Side-chain swaps in a minibinder against the terminase gp17-like C-terminal domain

The target was the terminase large subunit gp17-like C-terminal domain-containing protein from Alphaproteobacteria.

Target sequence: MQELVQQGEDLILPCSDPAVAVVKGFRRFIVGQDIAQAKDRNAIAVIKDERVPEWVGSTQQLGPRRREVVKVQYLPHMSYADLAQVTRNLMRDPTIAGRSYLAIDAGGVGRAYADLLNDRSVLHTRVTITGGENENEHKERSLTYNSVGKVRLLSMLNSALHVGDLTLGAIAMRDELTQELEAFEAEITAAGRMKIDGGTDFSHSDAAIALALAYWLSDHRTIGACIGETPLKGYW

Starting binder sequence: MSDMSREEKLERLKEILAKFIDGRGSQALYEEMEELVEDTDDEQLEKPSEVVTRFALKEQGLLDVTAEELAEQGREVLR

Folding the sequences together gives this model.
């Protein structure tokens, strides 16, 4: 029986035959987190991002890249300290701990939360979500940070889901996530980039934002030079 | 944490640093690094961990440095 094994950071199909070149794939989990102010809900989303080795005849080949949403969850309101602890526990869960990465919305009050993640040695990428449609890397004094417009962020997610670059797994929140995404599309369609008179769509974008952050990071965080044949290219 | 010699700790810290240079760093590797350097004053053990920490700071937007500049700093420590 040939079974996939996570060996360090690599995903392999073990083979004792020295004539067979064992191919190294990857499996990583990208966590996105939208952090609510006041009494709004927090949200997390998890994407499994992988290229799985496959047998083709007597040789191994690296399969296509697949990104699958494996978790979307609203979290109840809680203190930032409790949320940081819940998040630390998630990032250490054995099912994802081998290769996991976290993106958070660090705009506004998110900075305070991010500092609590640092107190707990939780690695993360800080993203500032703006009202525009652009994606930029900014310098402010001696600091560099990522910013991305909300419309761009959600449009990237919708496009990925539409063309199959990202697929939904068997998640309990499929209907709620779909409703958030449909509301966003309605806003864009009706206005031609003008805003819909607004209410409930804003309060229910939290899961879509969390997922969009996870997708954004999966697209911006390098997989590593030893996967594939090209030297490291990406941002990072 | 197993009982490791100083040389074994240094070798492992360099392996962890190489993973971060290659874009394959992770939360688990970062935590392992912190355990390896816990309660030490040893400058040789601190050098690789300092560069790993700089990778984390760059991701947070707290360090004005490019990924290639950090990778080169790391490669110098690995030499």
């Amino acid at each position: 029986m040939q079974e996939l094994v996570q060996q360090g950071e690599d995903l392999i199909l073990p083979c004792s035959d020295p004539a067979v070149a064992v191919v190294k794939g990857f499996r990583r989990f990208i966590v996105g987190q939208d952090i609510a102010q006041a009494k709004d809900r927090n949200a997390i989303a998890v994407i499994k991002d992988e290229r799985v080795p496959e047998w083709v005849g007597s040789t191994q080949q690296l399969g296509p890249r697949r990104r699958e949403v494996v978790k979307v969850q609203y979290l109840p309101h809680m203190s930032y300290a409790d949320l940081a602890q819940v998040t630390r526990n998630l990032m250490r869960d054995p099912t994802i701990a081998g290769r996991s990465y976290l993106a958070i919305d660090a705009g506004g009050v998110g900075r305070a939360y991010a500092d609590l993640l640092n107190d707990r040695s939780v690695l993360h990428t800080r993203v500032t979500i703006t009202g525009g449609e652009n994606e930029n890397e900014h310098k402010e004094r001696s600091l560099t940070y990522n910013s991305v417009g909300k419309v761009r962020l959600l449009s990237m997610l919708n496009s990925a889901l539409h063309v199959g670059d990202l697929t939904l797994g068997a998640i309990a929140m499929r209907d709620e996530l779909t409703q958030e995404l449909e509301a966003f599309e309605a806003e864009i369609t009706a206005a031609g980039r003008m805003k819909i008179d607004g209410g409930t769509d804003f309060s229910h974008s939290d899961a879509a934002i969390a997922l969009a952050l996870a997708y954004w990071l999966s697209d911006h965080r390098t997989i590593g030079a030893c996967i594939g044949e090209t030297p490291l290219k990406g941002y990072w | 944490m197993s009982d490791m010699s100083r040389e074994e700790k240094l070798e492992r810290l360099k392996e962890i640093l190489a993973k971060f240079i290659d874009g394959r760093g992770s939360q688990a590797l970062y935590e392992e690094m912190e355990e390896l350097v816990e309660d030490t004053d040893d400058e040789q053990l601190e050098k690789p961990s300092e560069v790993v920490t700089r990778f984390a700071l760059k991701e947070q937007g707290l360090l004005d440095v490019t990924a290639e500049e950090l990778a080169e700093q790391g490669r110098e420590v690995l030499r």

All structures and effects on binding described here were computational predictions, not measurements.

The first variant carried p.Leu62Glu, and the modelled interaction became much stronger. Leu62, in a binder loop, had only grazed the target's Arg126. Glutamate lay against that arginine and formed a salt bridge with it, which probably outweighed both the like charge of the target's nearby Asp115 and the loss of hydrogen bonds from binder Glu59 and Gln60 to Arg126. This variant became the parent sequence, the design on which further swaps were made.

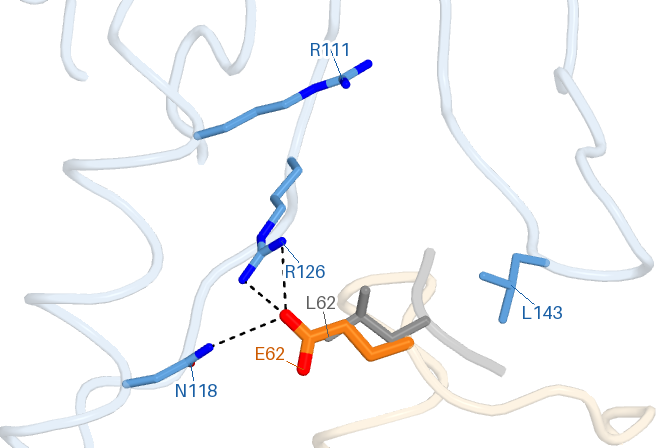
The p.Leu62Glu swap near target Arg111, Asn118, Arg126 and Leu143, with the old side chain gray, the new one orange and target residues blue. Each close-up shows one of several predicted models, with close polar atoms joined by dashes; some don't hold up in repeat predictions, and the text doesn't count them.

With p.Glu59Asp, in the binder's third helix, the modelled interaction grew stronger. Glutamate had packed against and hydrogen-bonded to the target's Thr125. Aspartate, one methylene shorter, gave up those contacts but kept the salt bridge to the target's Arg221, and the backbone hydrogen bond with Arg126 returned. The shorter acid may have let the two backbones settle together without sacrificing the charge pair. The swap was carried forward.

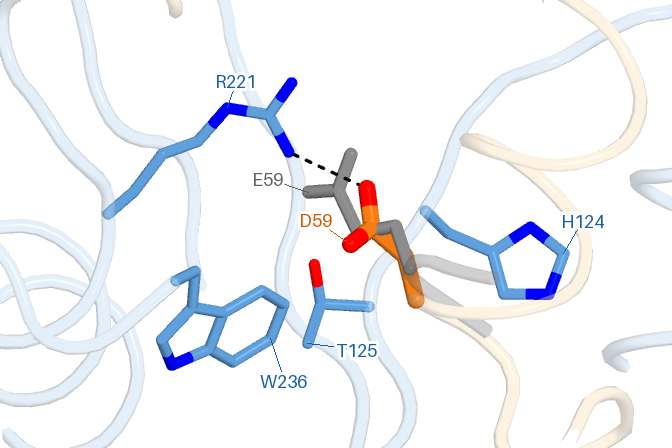
The p.Glu59Asp swap near target His124, Thr125, Arg221 and Trp236.

The next variant combined p.Lys19Met and p.Gln60Leu, and its modelled interaction was far weaker, with no reliable placement of the binder. In the parent sequence, Lys19 of the first helix formed a salt bridge with the target's Glu9, while Gln60 of the third hydrogen-bonded to the target's Asn118 and Arg126 and rested on His124. Nonpolar side chains could supply neither the charge nor those hydrogen bonds, but the effect could not be assigned to either swap alone. Both were discarded.

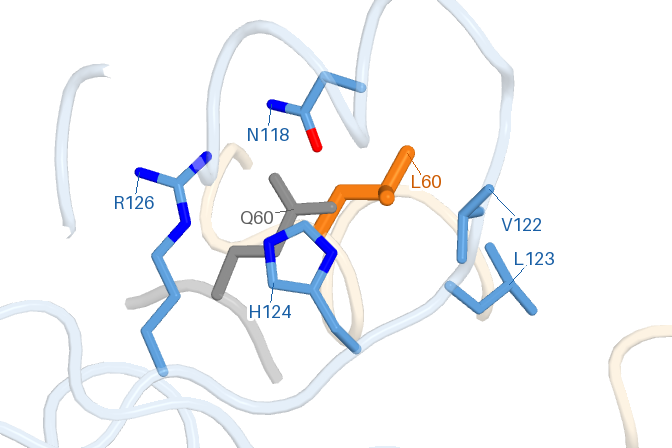
The p.Gln60Leu swap near target Asn118, Val122, Leu123, His124 and Arg126.

The swap p.Phe20Ile greatly weakened the modelled interaction. Phe20, in the binder's first helix, had packed against the target's Leu123. Isoleucine made no consistent contact with the target, and the binder shifted. Although still hydrophobic, this smaller, branched side chain apparently could not replace the reach and flat surface of the ring. Phenylalanine was retained.

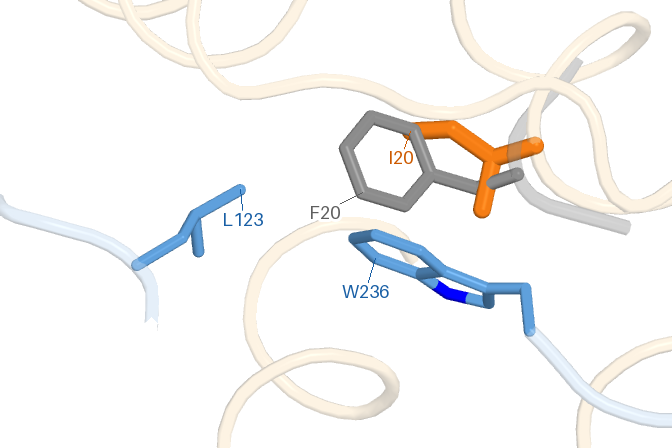
The p.Phe20Ile swap near target Leu123 and Trp236.

Introducing p.Leu29Pro made the modelled interaction stronger. Leucine and proline alike only brushed the target's Glu9, so direct contact did not explain the gain. Nearby, however, binder Ser26 came to rest on the target's Tyr101, and binder Gln27 gained a backbone hydrogen bond with Ser100. Position 29 lay near the start of the second helix, where proline is often tolerated, and its rigid ring may have helped to position these neighbours. Pro29 joined the parent sequence.

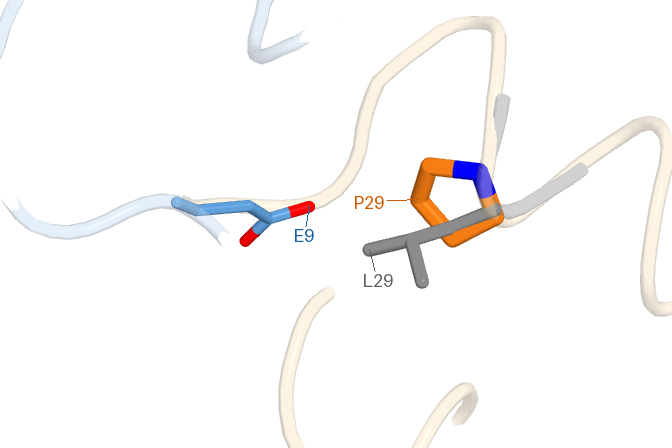
The p.Leu29Pro swap near target Glu9.

For p.Thr66Ile, the modelled interaction was much weaker, and the binder had no well-defined position. Thr66 sat in a binder loop and made only marginal contact with the target's Arg141, too little to account for the result. Its hydroxyl group may have mattered to the shape of the loop itself. The swap was dropped.

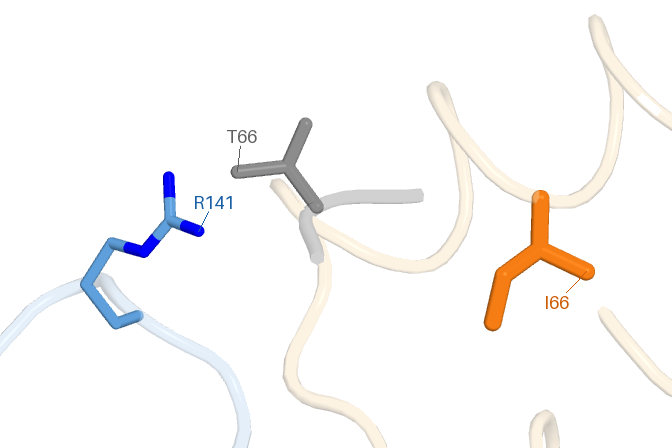
The p.Thr66Ile swap near target Arg141, with the variant laid onto the earlier design's pose.

The modelled interaction weakened sharply with p.Gln27His. Gln27, at the start of the binder's second helix, had hydrogen-bonded to the backbone of the target's Ser121 and Leu123 and packed on Val122, in addition to its backbone bond with Ser100. With histidine the binder adopted a different pose, in which the new residue touched Gly98, Tyr101 and Leu123 and bonded to the Ser100 backbone. A rigid ring probably could not present its polar atoms where the flexible amide had. Glutamine stayed.

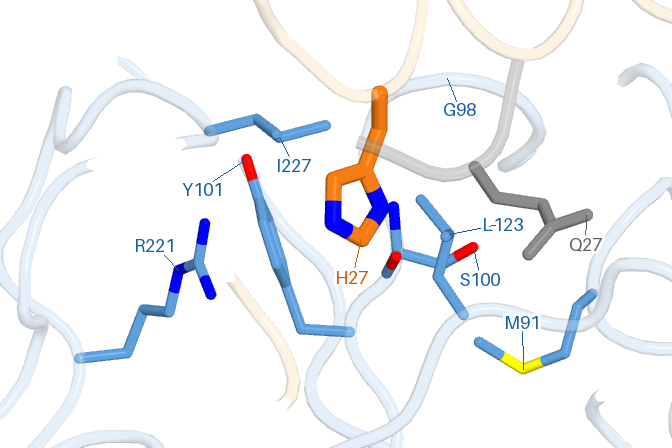
The p.Gln27His swap near target Met91, Gly98, Ser100, Tyr101 and Leu123.

A variant with p.Phe20Leu had a far weaker modelled interaction and was set aside. No dependable pose emerged to replace the one in which the binder's Phe20 met the target's Leu123. Leucine branches at a different carbon from isoleucine, so their similar outcomes suggested that the size or aromatic shape of phenylalanine mattered more than hydrophobicity alone.

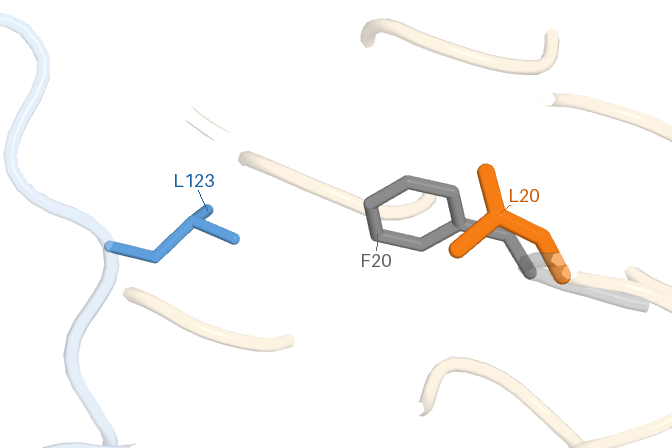
The p.Phe20Leu swap near target Leu123, with the variant laid onto the earlier design's pose.

Under p.Gln27Glu, the modelled interaction became much weaker, and the binder could not be placed with confidence. Glutamate has nearly the shape of glutamine, but it carries a negative charge and lacks the amide hydrogens. It would therefore have been unable to donate hydrogen bonds to the backbone carbonyls around the target's Ser121 and Leu123, a likely reason for the loss. The parent sequence was unchanged.

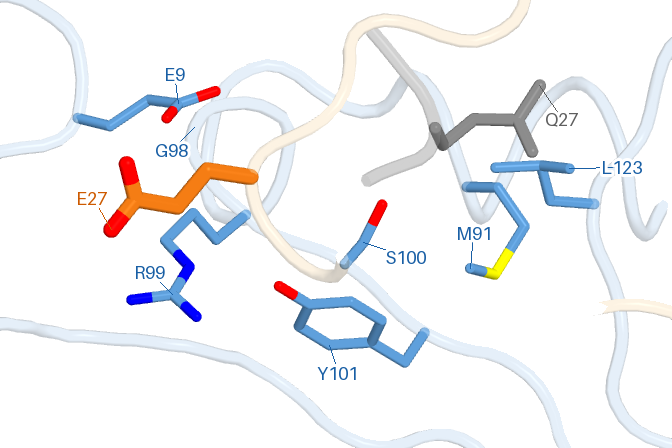
The p.Gln27Glu swap near target Met91, Ser100, Tyr101 and Leu123, with the variant laid onto the earlier design's pose.

The swap p.Gln27Ile left the modelled interaction far weaker and was not kept. The binder took up another pose, with isoleucine against the target's Tyr101, Ala225 and Trp236 and the former hydrogen bonds gone. Taken together, the histidine, glutamate and isoleucine variants suggested that this site needed both the length of glutamine and its neutral, hydrogen-donating tip.

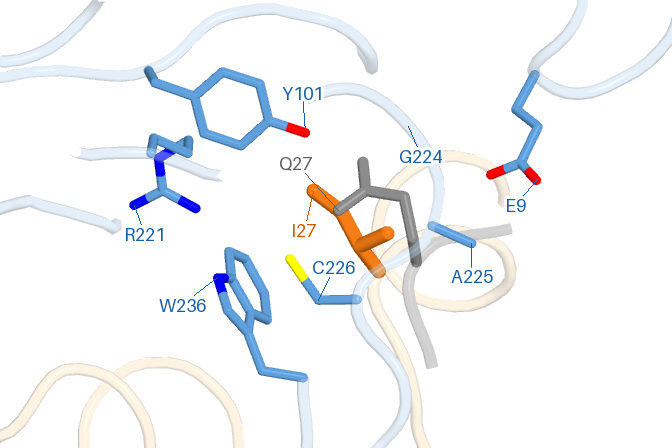
The p.Gln27Ile swap near target Tyr101, Ala225 and Trp236, with the old binder laid onto the new pose.

Next came p.Gly23Thr, which greatly weakened the modelled interaction and left the pose uncertain. Gly23 lay in the loop between the binder's first two helices, lightly touching the target's Arg99, Tyr101 and the stretch from Thr222 to Gly224. Threonine may have crowded that space, or resisted a backbone turn that glycine makes easily. Glycine remained in the parent sequence.

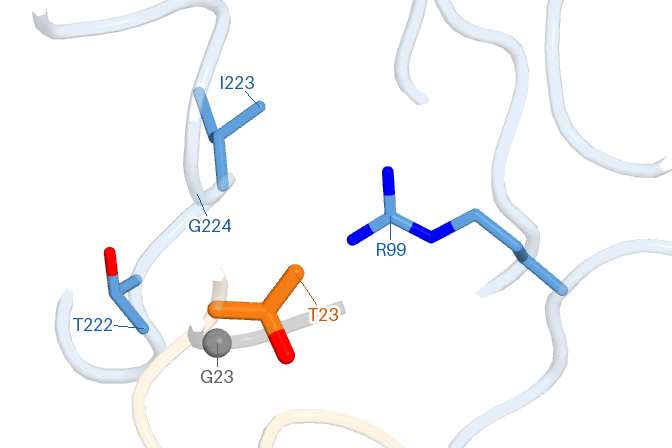
The p.Gly23Thr swap near target Arg99, Thr222, Ile223 and Gly224, with the variant laid onto the earlier design's pose.

With p.Arg24Phe, in the same binder loop, the modelled interaction was essentially unchanged. Arginine had packed on the target's Arg99. Phenylalanine kept that contact and also reached Glu9, Gly224 and Ala225, while binder Lys19 lost its packing against Glu9. The gains and losses may have cancelled, and Arg24 was retained.

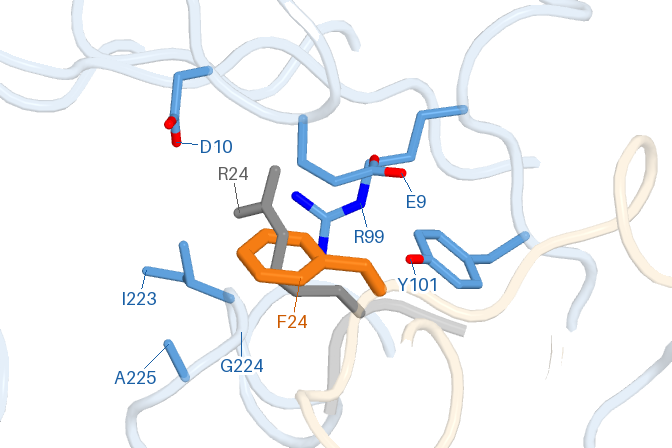
The p.Arg24Phe swap near target Glu9, Asp10, Arg99, Gly224 and Ala225.

Together, p.Tyr30His and p.Glu31Asn in the binder's second helix strengthened the modelled interaction. Tyr30 had rested on the target's Ser121 and Leu123, and the smaller histidine kept only Leu123. Asn31 still lay against the target's Arg92, but a hydrogen bond replaced the salt bridge of glutamate. Elsewhere, binder Asp22 gained a backbone hydrogen bond with Ala225, and binder Gln27 packed on Leu123. The smaller side chains may have allowed a closer fit, although neither swap could be credited separately. Both entered the parent sequence.

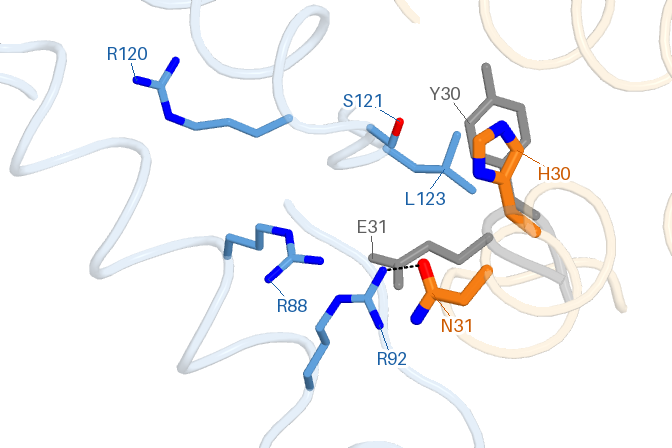
The p.Tyr30His and p.Glu31Asn swaps near target Arg88, Arg92, Ser121 and Leu123.

After p.Gln60Pro, the modelled interaction was much weaker. Glutamine had hydrogen-bonded to the target's Asn118 and packed on His124 and Arg126, whereas proline met Leu143 in a shifted pose. Binder Asp59 lost its backbone bond with Arg126, and even the distant Arg24 lost its packing on the target's Glu9 and Arg99. The missing side-chain amide, like that in the earlier leucine variant, was a plausible cause, and proline may also have distorted the third helix. The swap was discarded.

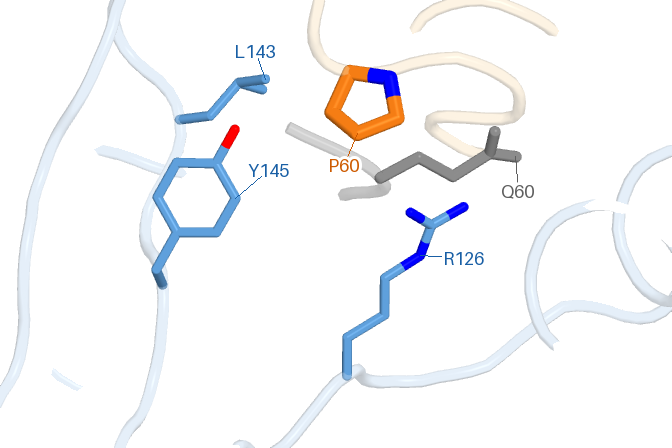
The p.Gln60Pro swap near target Arg126, Leu143 and Tyr145, with the old binder laid onto the new pose.

The variant p.Asn31Phe showed about the same modelled interaction as the parent sequence. Phenylalanine gave up the hydrogen bond to the target's Arg92 and spread across Arg88, Met91, Arg92 and Ser121. Binder His30 gained a hydrogen bond to the Ser121 backbone, while binder Glu34 lost its bond to that serine. Broader packing apparently did no more than make up for the lost polar contacts, so Asn31 stayed.

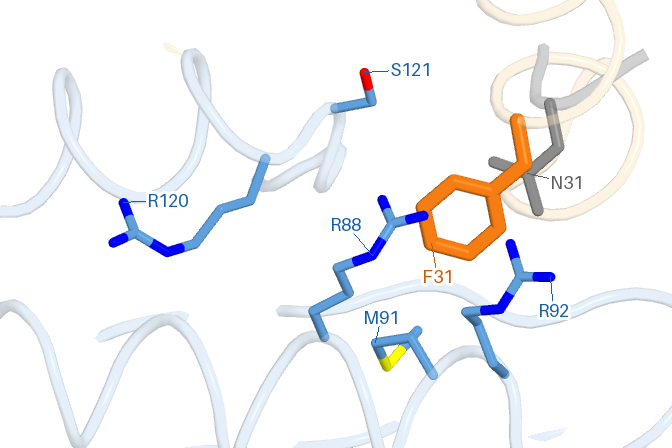
The p.Asn31Phe swap near target Arg88, Met91, Arg92 and Ser121.

The best design overall thus carried p.Leu29Pro, p.Tyr30His, p.Glu31Asn, p.Glu59Asp and p.Leu62Glu. Its interface was predicted with confidence, and its modelled interaction was far stronger than that of the starting binder.

Final binder sequence: MSDMSREEKLERLKEILAKFIDGRGSQAPHNEMEELVEDTDDEQLEKPSEVVTRFALKDQGELDVTAEELAEQGREVLR

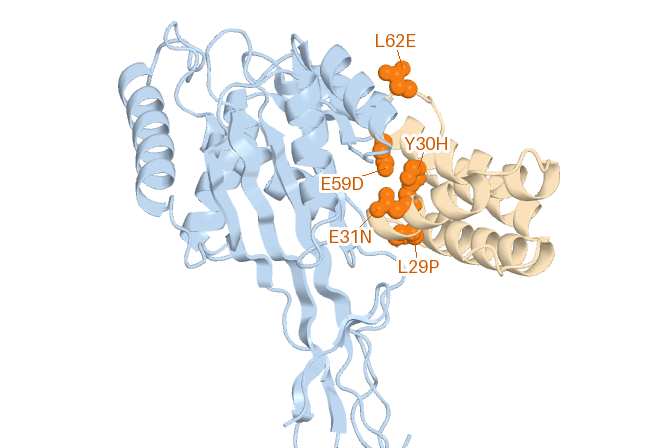
The whole final complex, with the target pale blue, the binder pale orange and the side chains that differ from the start as orange spheres.

The predictions favored a binder that met the target's arginines with acids: glutamate at binder position 62 for Arg111 and Arg126, and the shorter aspartate at 59 for Arg221. Around the target's Leu123, they favored phenylalanine at binder position 20 for packing and glutamine at 27 for hydrogen bonds to the backbone. They also favored keeping Gln60 against the target's Asn118, His124 and Arg126, along with Gly23 and Thr66 in the binder's loops, and adding Pro29 and the His30 and Asn31 pair in its second helix. Binder Lys19 paired with the target's Glu9, although its contribution was never isolated.

Positions 24 and 31 tolerated an aromatic ring, but the extra contact brought no predicted gain. The swaps to avoid, on these predictions, were smaller aliphatic residues at 20, histidine, glutamate or isoleucine at 27, a branched side chain at 23, proline at 60 and isoleucine at 66.